An arginine on a helix of the integration host factor-like helix-two turn-helix domain-containing protein from an Actinomycetes bacterium lies at the centre of the site considered here. Neighbouring arginines add to its positive charge, a valine offers a hydrophobic surface, and the following loop carries a glutamate. The binder is a 117-residue nanobody, numbered sequentially along its chain. All structures and outcomes described here come from computation, and none has been measured experimentally.

Target sequence: MSPALLTELRHEIASLCRQIASGQRSFVSLISLSESSRTAAESYVYVVKALEAEPRIGKVRARRIMTDIGIAERCNIGSLTAHQVEQLKAALHS

Starting nanobody: QVQLVESGGGLVQSGDSLRLSCTASGRLSGFNLLGWYRQAPGKRRELVADIESSGIANYADSVKGRFTISRDNTKDTVYLQMNSLKPEDTAVYYCNAFDSSRRESYWGKGTQVTVSS

The two are predicted to dock like this:
């Protein structure tokens, strides 16, 4: 993968997290996408970075949620199992 | 390692108040999120309230306006003030201490709260 493609991917991931922080998108909508519907940025973003971007969650509660479910710090969205997606949805609706 | 001991549970009537305490055998200052969870028979353990070291608290919708979490770092204790208790609040209540940087969590053994109609 070229340095230019990695730089563009990092910019797209940062933009995605800003969209979540502003309320333009939600973490739940992101994890609800099918594998075939995701962009590279939507697949490679770390769960912790996307989740902590939610205005009502933040860094501490994001890690609490992930620890309760057993999701590793460097797990990306594209690697979530269906069961983990359902556990995340349940945690965010309580 | 820390051990957490809950106290203050009991049998009360609908509309009554209770105050739960959770005291640590070690220092709570190493934990940046403290919380109360509850588990009713046949149900999953659920978050009731948590509080960050900054003092920012969060509550489950079912308890907002009735329950208040607080912490006293000088006594290594976290409290849950429960007002206007309902039969639906009947559960074992568990204290939890969490260090987000280490992703380490410690649980108490629980204290029973039973609310009769």
């Amino acid at each position: 993968m070229s340095p230019a493609l990695l730089t563009e991917l990092r910019h797209e991931i940062a933009s995605l997290c800003r969209q979540i922080a502003s309320g333009q998108r939600s973490f739940v909508s992101l994890i609800s996408l099918s594998e075939s519907s995701r962009t590279a940025a939507e697949s490679y973003v770390y769960v912790v970075k996307a989740l902590e971007a939610e205005p009502r969650i933040g860094k501490v509660r994001a890690r609490r949620i992930m620890t309760d479910i057993g999701i590793a710090e460097r797990c990306n969205i594209g690697s979530l199992t269906a069961h983990q997606v359902e556990q995340l949805k349940a945690a965010l609706h309580s | 390692q820390v051990q957490l001991v809950e106290s203050g549970g009991g049998l009360v009537q609908s509309g009554d108040s209770l105050r739960l305490s959770c005291t640590a055998s070690g220092r709570l200052s190493g934990f940046n999120l403290l919380g109360w969870y509850r588990q009713a028979p046949g149900k999953r353990r659920e978050l009731v309230a948590d509080i960050e070291s900054s003092g920012i608290a969060n509550y489950a919708d079912s308890v907002k306006g009735r329950f208040t979490i607080s912490r006293d770092n000088t006594k290594d204790t976290v409290y849950l003030q429960m007002n206007s208790l309902k039969p639906e609040d009947t559960a074992v209540y568990y204290c939890n201490a969490f260090d987000s940087s280490r992703r380490e969590s410690y649980w108490g053994k629980g204290t029973q709260v039973t609310v009769s109609s």

In the starting model, the nanobody's CDR1 lies against target Val60 and Arg64, CDR2 pairs with Arg61, and CDR3 reaches from the helix to Glu73. Each design is made from the best one so far, called the template.

## Isoleucine at position 33

The first design mutates leucine 33 to isoleucine in CDR1 and, benchmarked against the template, ranks far lower for predicted binding. Leu33 rests against target Val60 and Arg64, whereas the variant cannot be placed reliably on the target. The side chains are isomers, so the likely difficulty is shape, since isoleucine branches closer to the backbone.

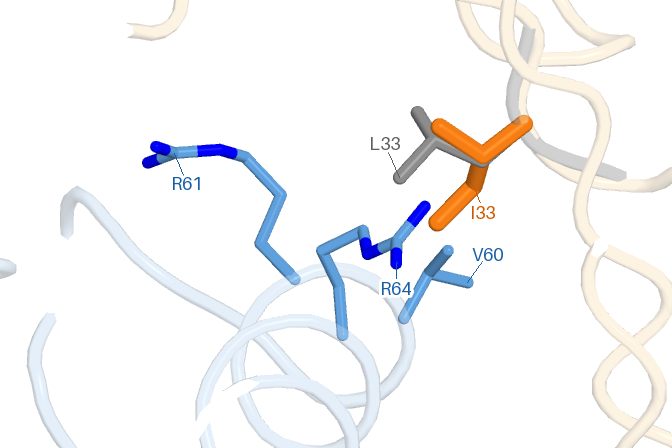
Leucine 33 to isoleucine, overlaid on the template pose, with the old side chain in gray, the new in orange, and target Val60, Arg61 and Arg64 in blue. Dashes in these pictures mark polar contacts in a single prediction; the text goes by what most predictions agree on, which may be fewer bonds.

## Three mutations in CDR3

With phenylalanine 98 to alanine, serine 100 to tyrosine and serine 105 to alanine, predicted recognition of the target is much poorer than in the template. Originally, Phe98 covers target Arg63, Arg64 and Thr67, Ser100 meets Val60 and Arg63, and Ser105 hydrogen-bonds to Arg64. No dependable complex emerges for the variant. Lost aromatic surface, added bulk and a missing hydroxyl could each contribute.

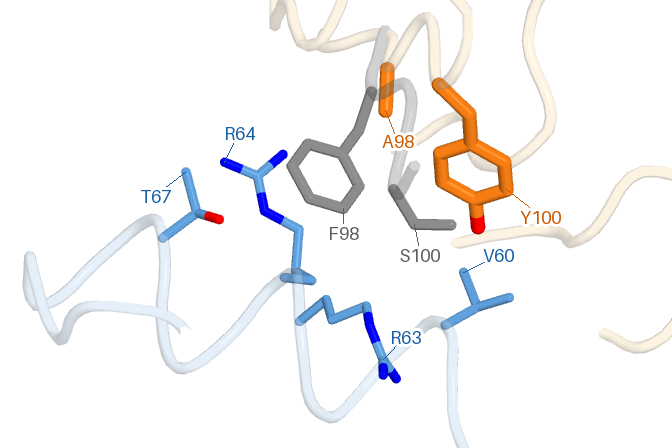
Serine 100 to tyrosine and phenylalanine 98 to alanine, overlaid on the template pose beside target Val60, Arg63, Arg64 and Thr67.

## Glycine at position 32

The variant carrying asparagine 32 to glycine in CDR1 is predicted to bind far worse. Asn32 lies against target Val60, and without it the binding geometry is uncertain. Glycine removes the side chain and frees the backbone, which may loosen the loop that presents nanobody Leu33.

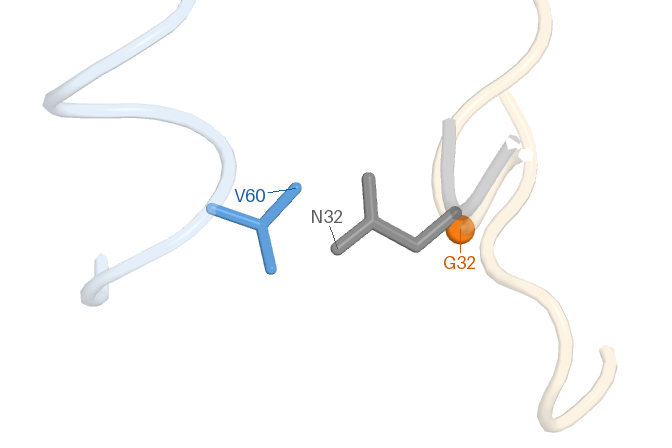
Asparagine 32 to glycine, overlaid on the template pose beside target Val60.

## Lysine at position 103

Set against the template, the design with arginine 103 to lysine in CDR3 ranks lower for computed binding. Arg103 hydrogen-bonds to the backbone of target Met66 and Ile71 and to Thr67, lies against Met66 and Thr67, and forms a salt bridge with Glu73. The lysine variant has no well-defined placement. Because it keeps the charge, the result suggests that the broad hydrogen-bonding reach of the guanidinium group matters.

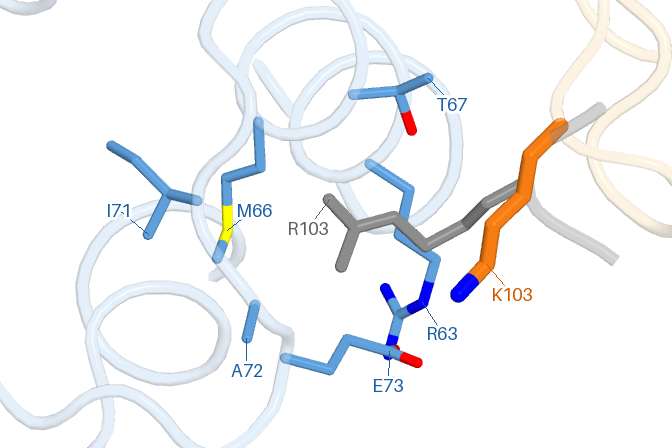
Arginine 103 to lysine, with target Met66, Thr67, Ile71 and Glu73.

## Positions 58, 96 and 98

This design combines asparagine 58 to glutamate in CDR2 with asparagine 96 to glutamine and phenylalanine 98 to glutamate in CDR3, and its modelled recognition is far poorer. In the template, Asn58 only grazes target Arg61, Asn96 hydrogen-bonds to Arg64, and Phe98 lies across Arg63, Arg64 and Thr67. The variant yields no trustworthy arrangement. Acids might seem suited to these arginines, but the added charge apparently does not make up for what is disturbed, and no single mutation can be blamed.

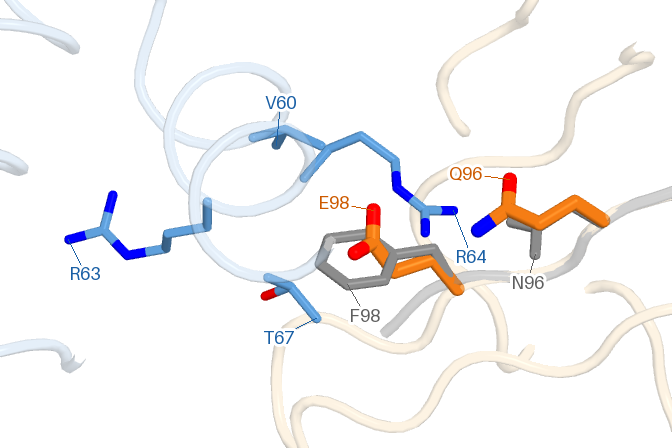
Phenylalanine 98 to glutamate and asparagine 96 to glutamine, overlaid on the template pose near target Arg63, Arg64 and Thr67.

## Phenylalanine at position 33

Mutating leucine 33 to phenylalanine gives a variant expected to bind much worse. The leucine's fit against target Val60 and Arg64 gives way to an unresolved interface. Taken with the isoleucine result, this suggests that hydrophobicity is insufficient here, and that neither early branching nor a rigid ring suits the space.

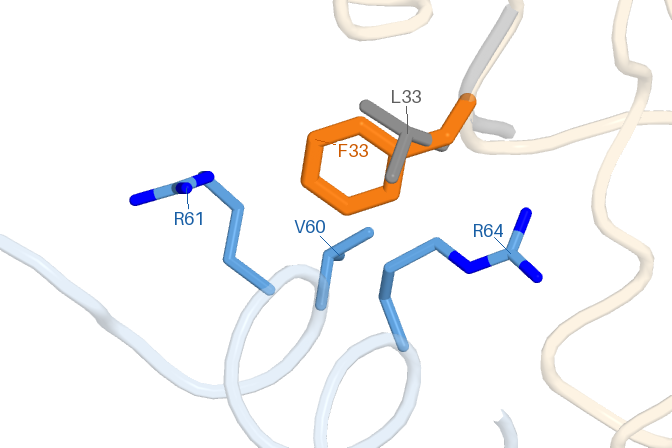
Leucine 33 to phenylalanine, overlaid on the template pose beside target Val60, Arg61 and Arg64.

## Positions 32, 100 and 105

The design with asparagine 32 to serine, serine 100 to glycine and serine 105 to alanine ranks far below the template for predicted binding. Each mutation trims a side chain that touches the target: Asn32 at Val60, Ser100 at Val60 and Arg63, and Ser105 at Arg64. The variant finds no clear docking position, perhaps through lost contact or greater loop flexibility, though the individual effects cannot be separated.

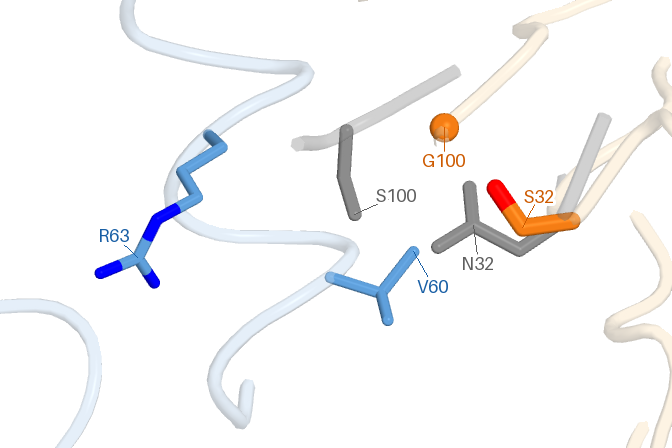
Serine 100 to glycine and asparagine 32 to serine, overlaid on the template pose near target Val60 and Arg63.

## Positions 32, 58 and 105

With asparagine 32 to alanine, asparagine 58 to tyrosine and serine 105 to aspartate, predicted recognition improves, and this design replaces the starting nanobody as the template. Ala32 keeps the contact with target Val60, while Tyr58 reaches target Ser94 where the asparagine brushed Arg61. Asp105 turns the hydrogen bond with target Arg64 into a salt bridge. Nanobody Arg103 also shifts its packing from Thr67 to Arg63. The new charge pair is a plausible source of the gain, but this design does not isolate it.

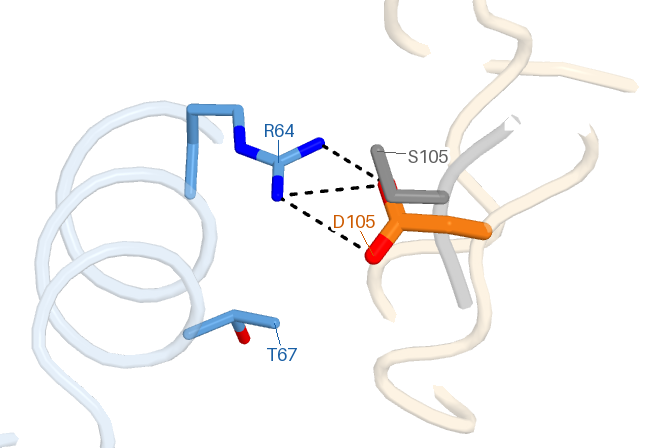
Serine 105 to aspartate, with target Arg64 and Thr67.

## Asparagine at position 58

Reverting tyrosine 58 to asparagine gives a variant predicted to bind better still, and it becomes the template. The contact with target Ser94 is exchanged for one with Arg61, which a small polar amide may suit. The tyrosine was therefore unnecessary for the preceding gain, which rests with Ala32, Asp105 or both. These mutations are carried forward.

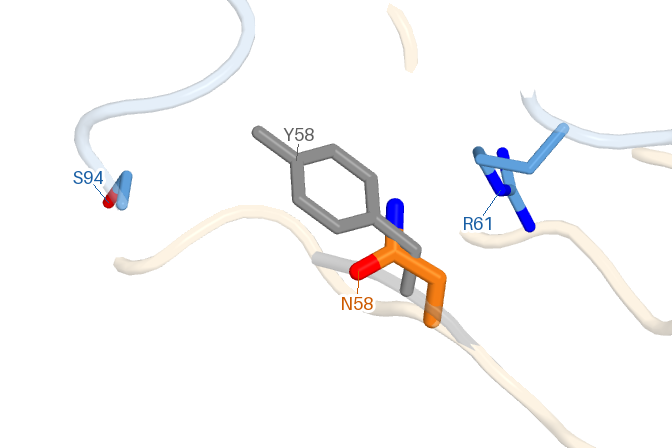
Tyrosine 58 to asparagine, with target Arg61 and Ser94.

## Valine at position 96

Compared with the new template, the design with asparagine 96 to valine in CDR3 ranks far lower for modelled binding. Asn96 now makes only glancing contact with target Arg64, yet the variant cannot be positioned with confidence. So slight a contact does not explain the loss; the asparagine may help to support the loop.

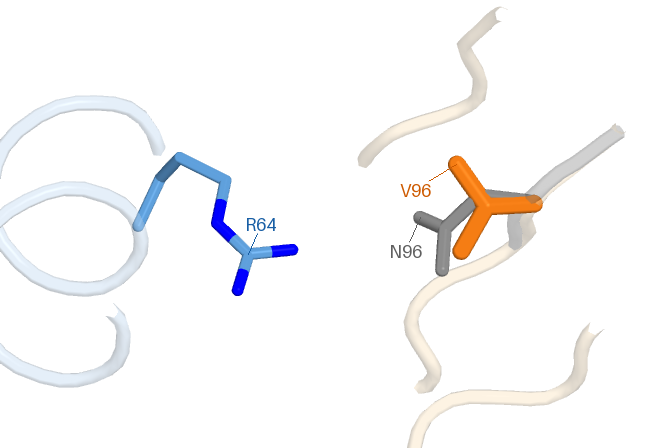
Asparagine 96 to valine, overlaid on the template pose beside target Arg64.

## Aromatics at positions 52, 98 and 100

When glutamate 52 to tyrosine in CDR2 joins phenylalanine 98 to tyrosine and serine 100 to phenylalanine, computed recognition is far poorer than in the template. Glu52 forms a salt bridge with target Arg61, and Phe98 and Ser100 together cover Val60, Arg63, Arg64 and Thr67. No reliable complex is obtained after the change. Every replacement adds bulk, so crowding is possible, as is a cost from the lost charge.

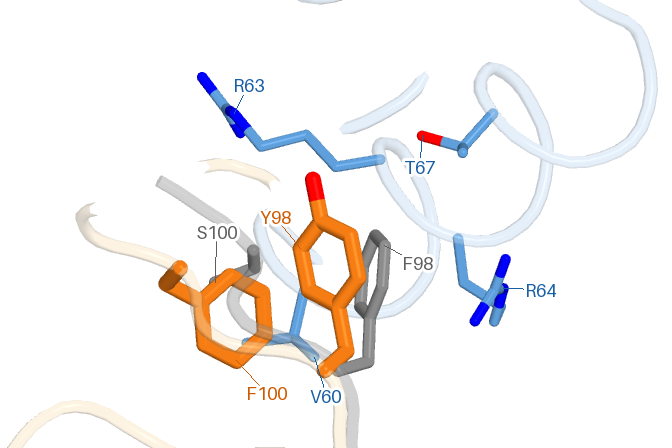
Serine 100 to phenylalanine and phenylalanine 98 to tyrosine, overlaid on the template pose near target Val60, Arg63, Arg64 and Thr67.

## Positions 32, 33 and 103

The variant with alanine 32 to isoleucine, leucine 33 to aspartate and arginine 103 to tyrosine is predicted to bind far worse. Its interface is undefined, whereas the template sets Ala32 and Leu33 against target Val60 and pairs Arg103 with Glu73. Aspartate would put a charge beside the valine, and tyrosine cannot form the salt bridge. Either could matter, as could the larger residue at position 32.

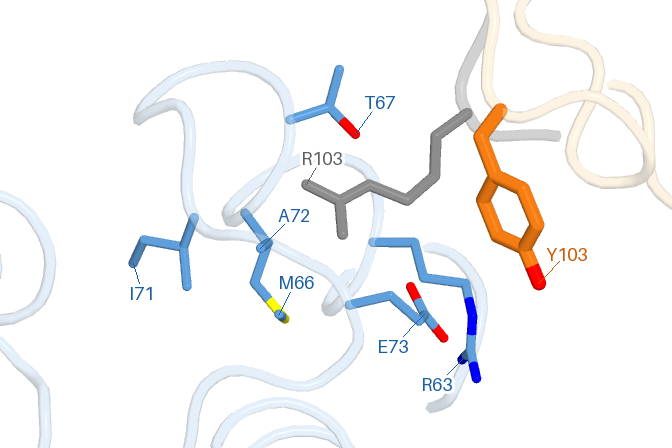
Arginine 103 to tyrosine, overlaid on the template pose near target Met66, Thr67, Ile71 and Glu73.

## Threonine at position 32

With alanine 32 to threonine, modelled recognition improves, and the design becomes the template. Unlike the alanine, which touches target Val60, Thr32 makes no persistent contact with the target. Instead, nanobody Phe31 and Glu52 now meet Val60 and Leu33 gains contact with Arg61, although Glu52 loses its salt bridge to that arginine. The benefit appears indirect, with threonine perhaps settling CDR1 so that nearby residues fit the helix more closely.

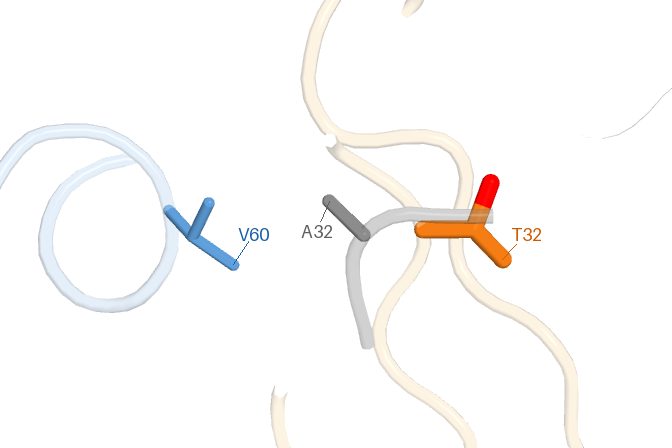
Alanine 32 to threonine, with target Val60.

## Valine at position 100

Benchmarked against this template, the design with serine 100 to valine ranks far lower for predicted binding. Val100 touches target Val60 and Arg63 just as the serine does, while nanobody Leu33 loses its contact with Arg61. That difference hardly accounts for so large a fall. The branched side chain may nudge the nanobody out of position, or the serine hydroxyl may help to shape CDR3.

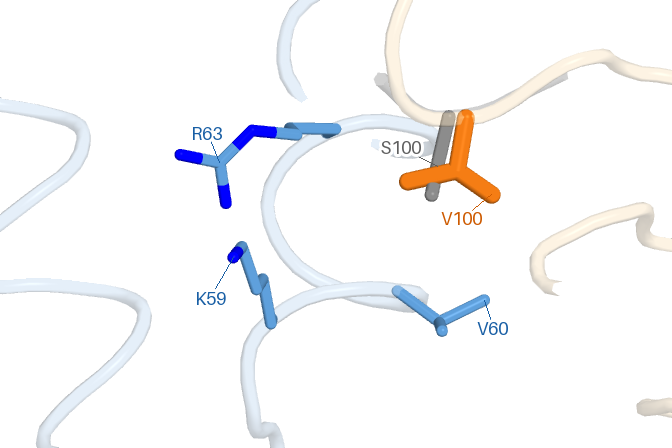
Serine 100 to valine, with target Lys59, Val60 and Arg63.

## Tryptophan at position 50

Mutating aspartate 50 to tryptophan in CDR2 yields a variant expected to bind far worse. Asp50 forms a salt bridge with target Arg61, and the variant has no convincing binding mode. The large neutral indole cannot replace the charge pair and may also crowd the arginine.

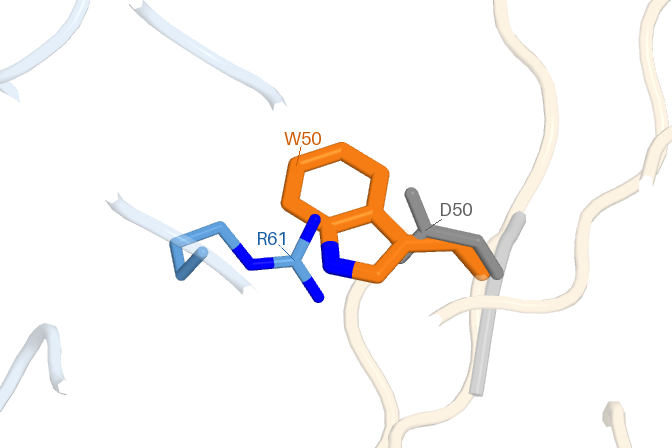
Aspartate 50 to tryptophan, overlaid on the template pose beside target Arg61.

## Methionine at position 103

With arginine 103 to methionine, predicted recognition is poorer than in the template. Met103 lies against target Arg63 and Glu73, but loses the packing with Met66, the hydrogen bonds to Thr67 and the Met66 and Ile71 backbone, and the salt bridge with Glu73. As with lysine, a long side chain seems an incomplete substitute for the guanidinium group.

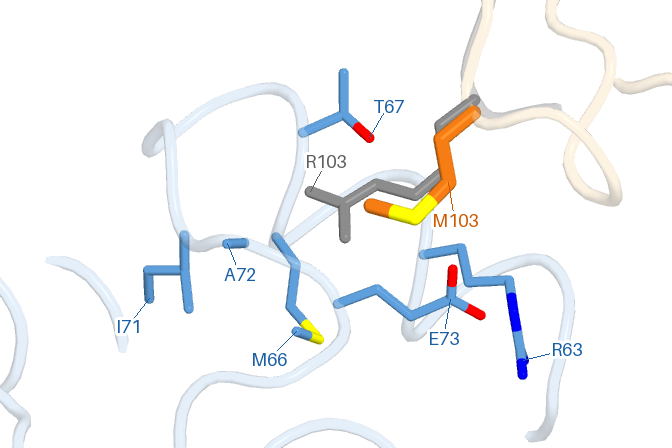
Arginine 103 to methionine, with target Arg63, Met66, Thr67, Ile71 and Glu73.

## What the target asks of a binder

The best design overall is the one that introduced Thr32. It differs from the start by asparagine 32 to threonine and serine 105 to aspartate, ranks far higher for predicted binding, and has a confidently modelled interface.

Final nanobody: QVQLVESGGGLVQSGDSLRLSCTASGRLSGFTLLGWYRQAPGKRRELVADIESSGIANYADSVKGRFTISRDNTKDTVYLQMNSLKPEDTAVYYCNAFDSSRREDYWGKGTQVTVSS

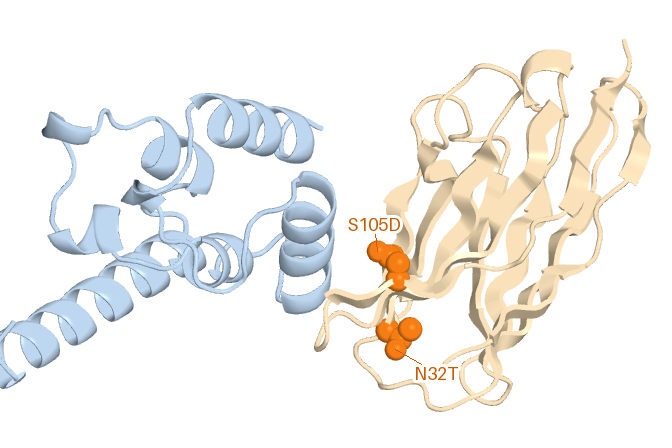
The final complex, with the target in pale blue, the nanobody in pale orange, and its mutated Thr32 and Asp105 side chains as orange spheres.

The predictions favor a closely fitted nonpolar centre bordered by complementary charges. Nanobody Leu33 and Phe98 cover the target helix around Val60 and Arg64, joined at Val60 by Phe31, Glu52 and the small Ser100. Short acidic side chains at positions 50 and 105 pair with target Arg61 and Arg64, although the contribution of Asp105 is never isolated. Arginine is preferred at position 103, where it engages both the target backbone and Glu73. Threonine at 32 and asparagine at 58 and 96 are also favored, despite having little direct contact in the final model.

The same predictions argue against isoleucine or phenylalanine at binder position 33, glycine at 32, tryptophan at 50, tyrosine at 58, valine at 96 or 100, and lysine or methionine at 103. Every design that replaces Phe98 also fares much worse, though always alongside other mutations. At this site, keeping a residue's charge or hydrophobicity does not appear to be enough unless its shape and hydrogen bonding also fit.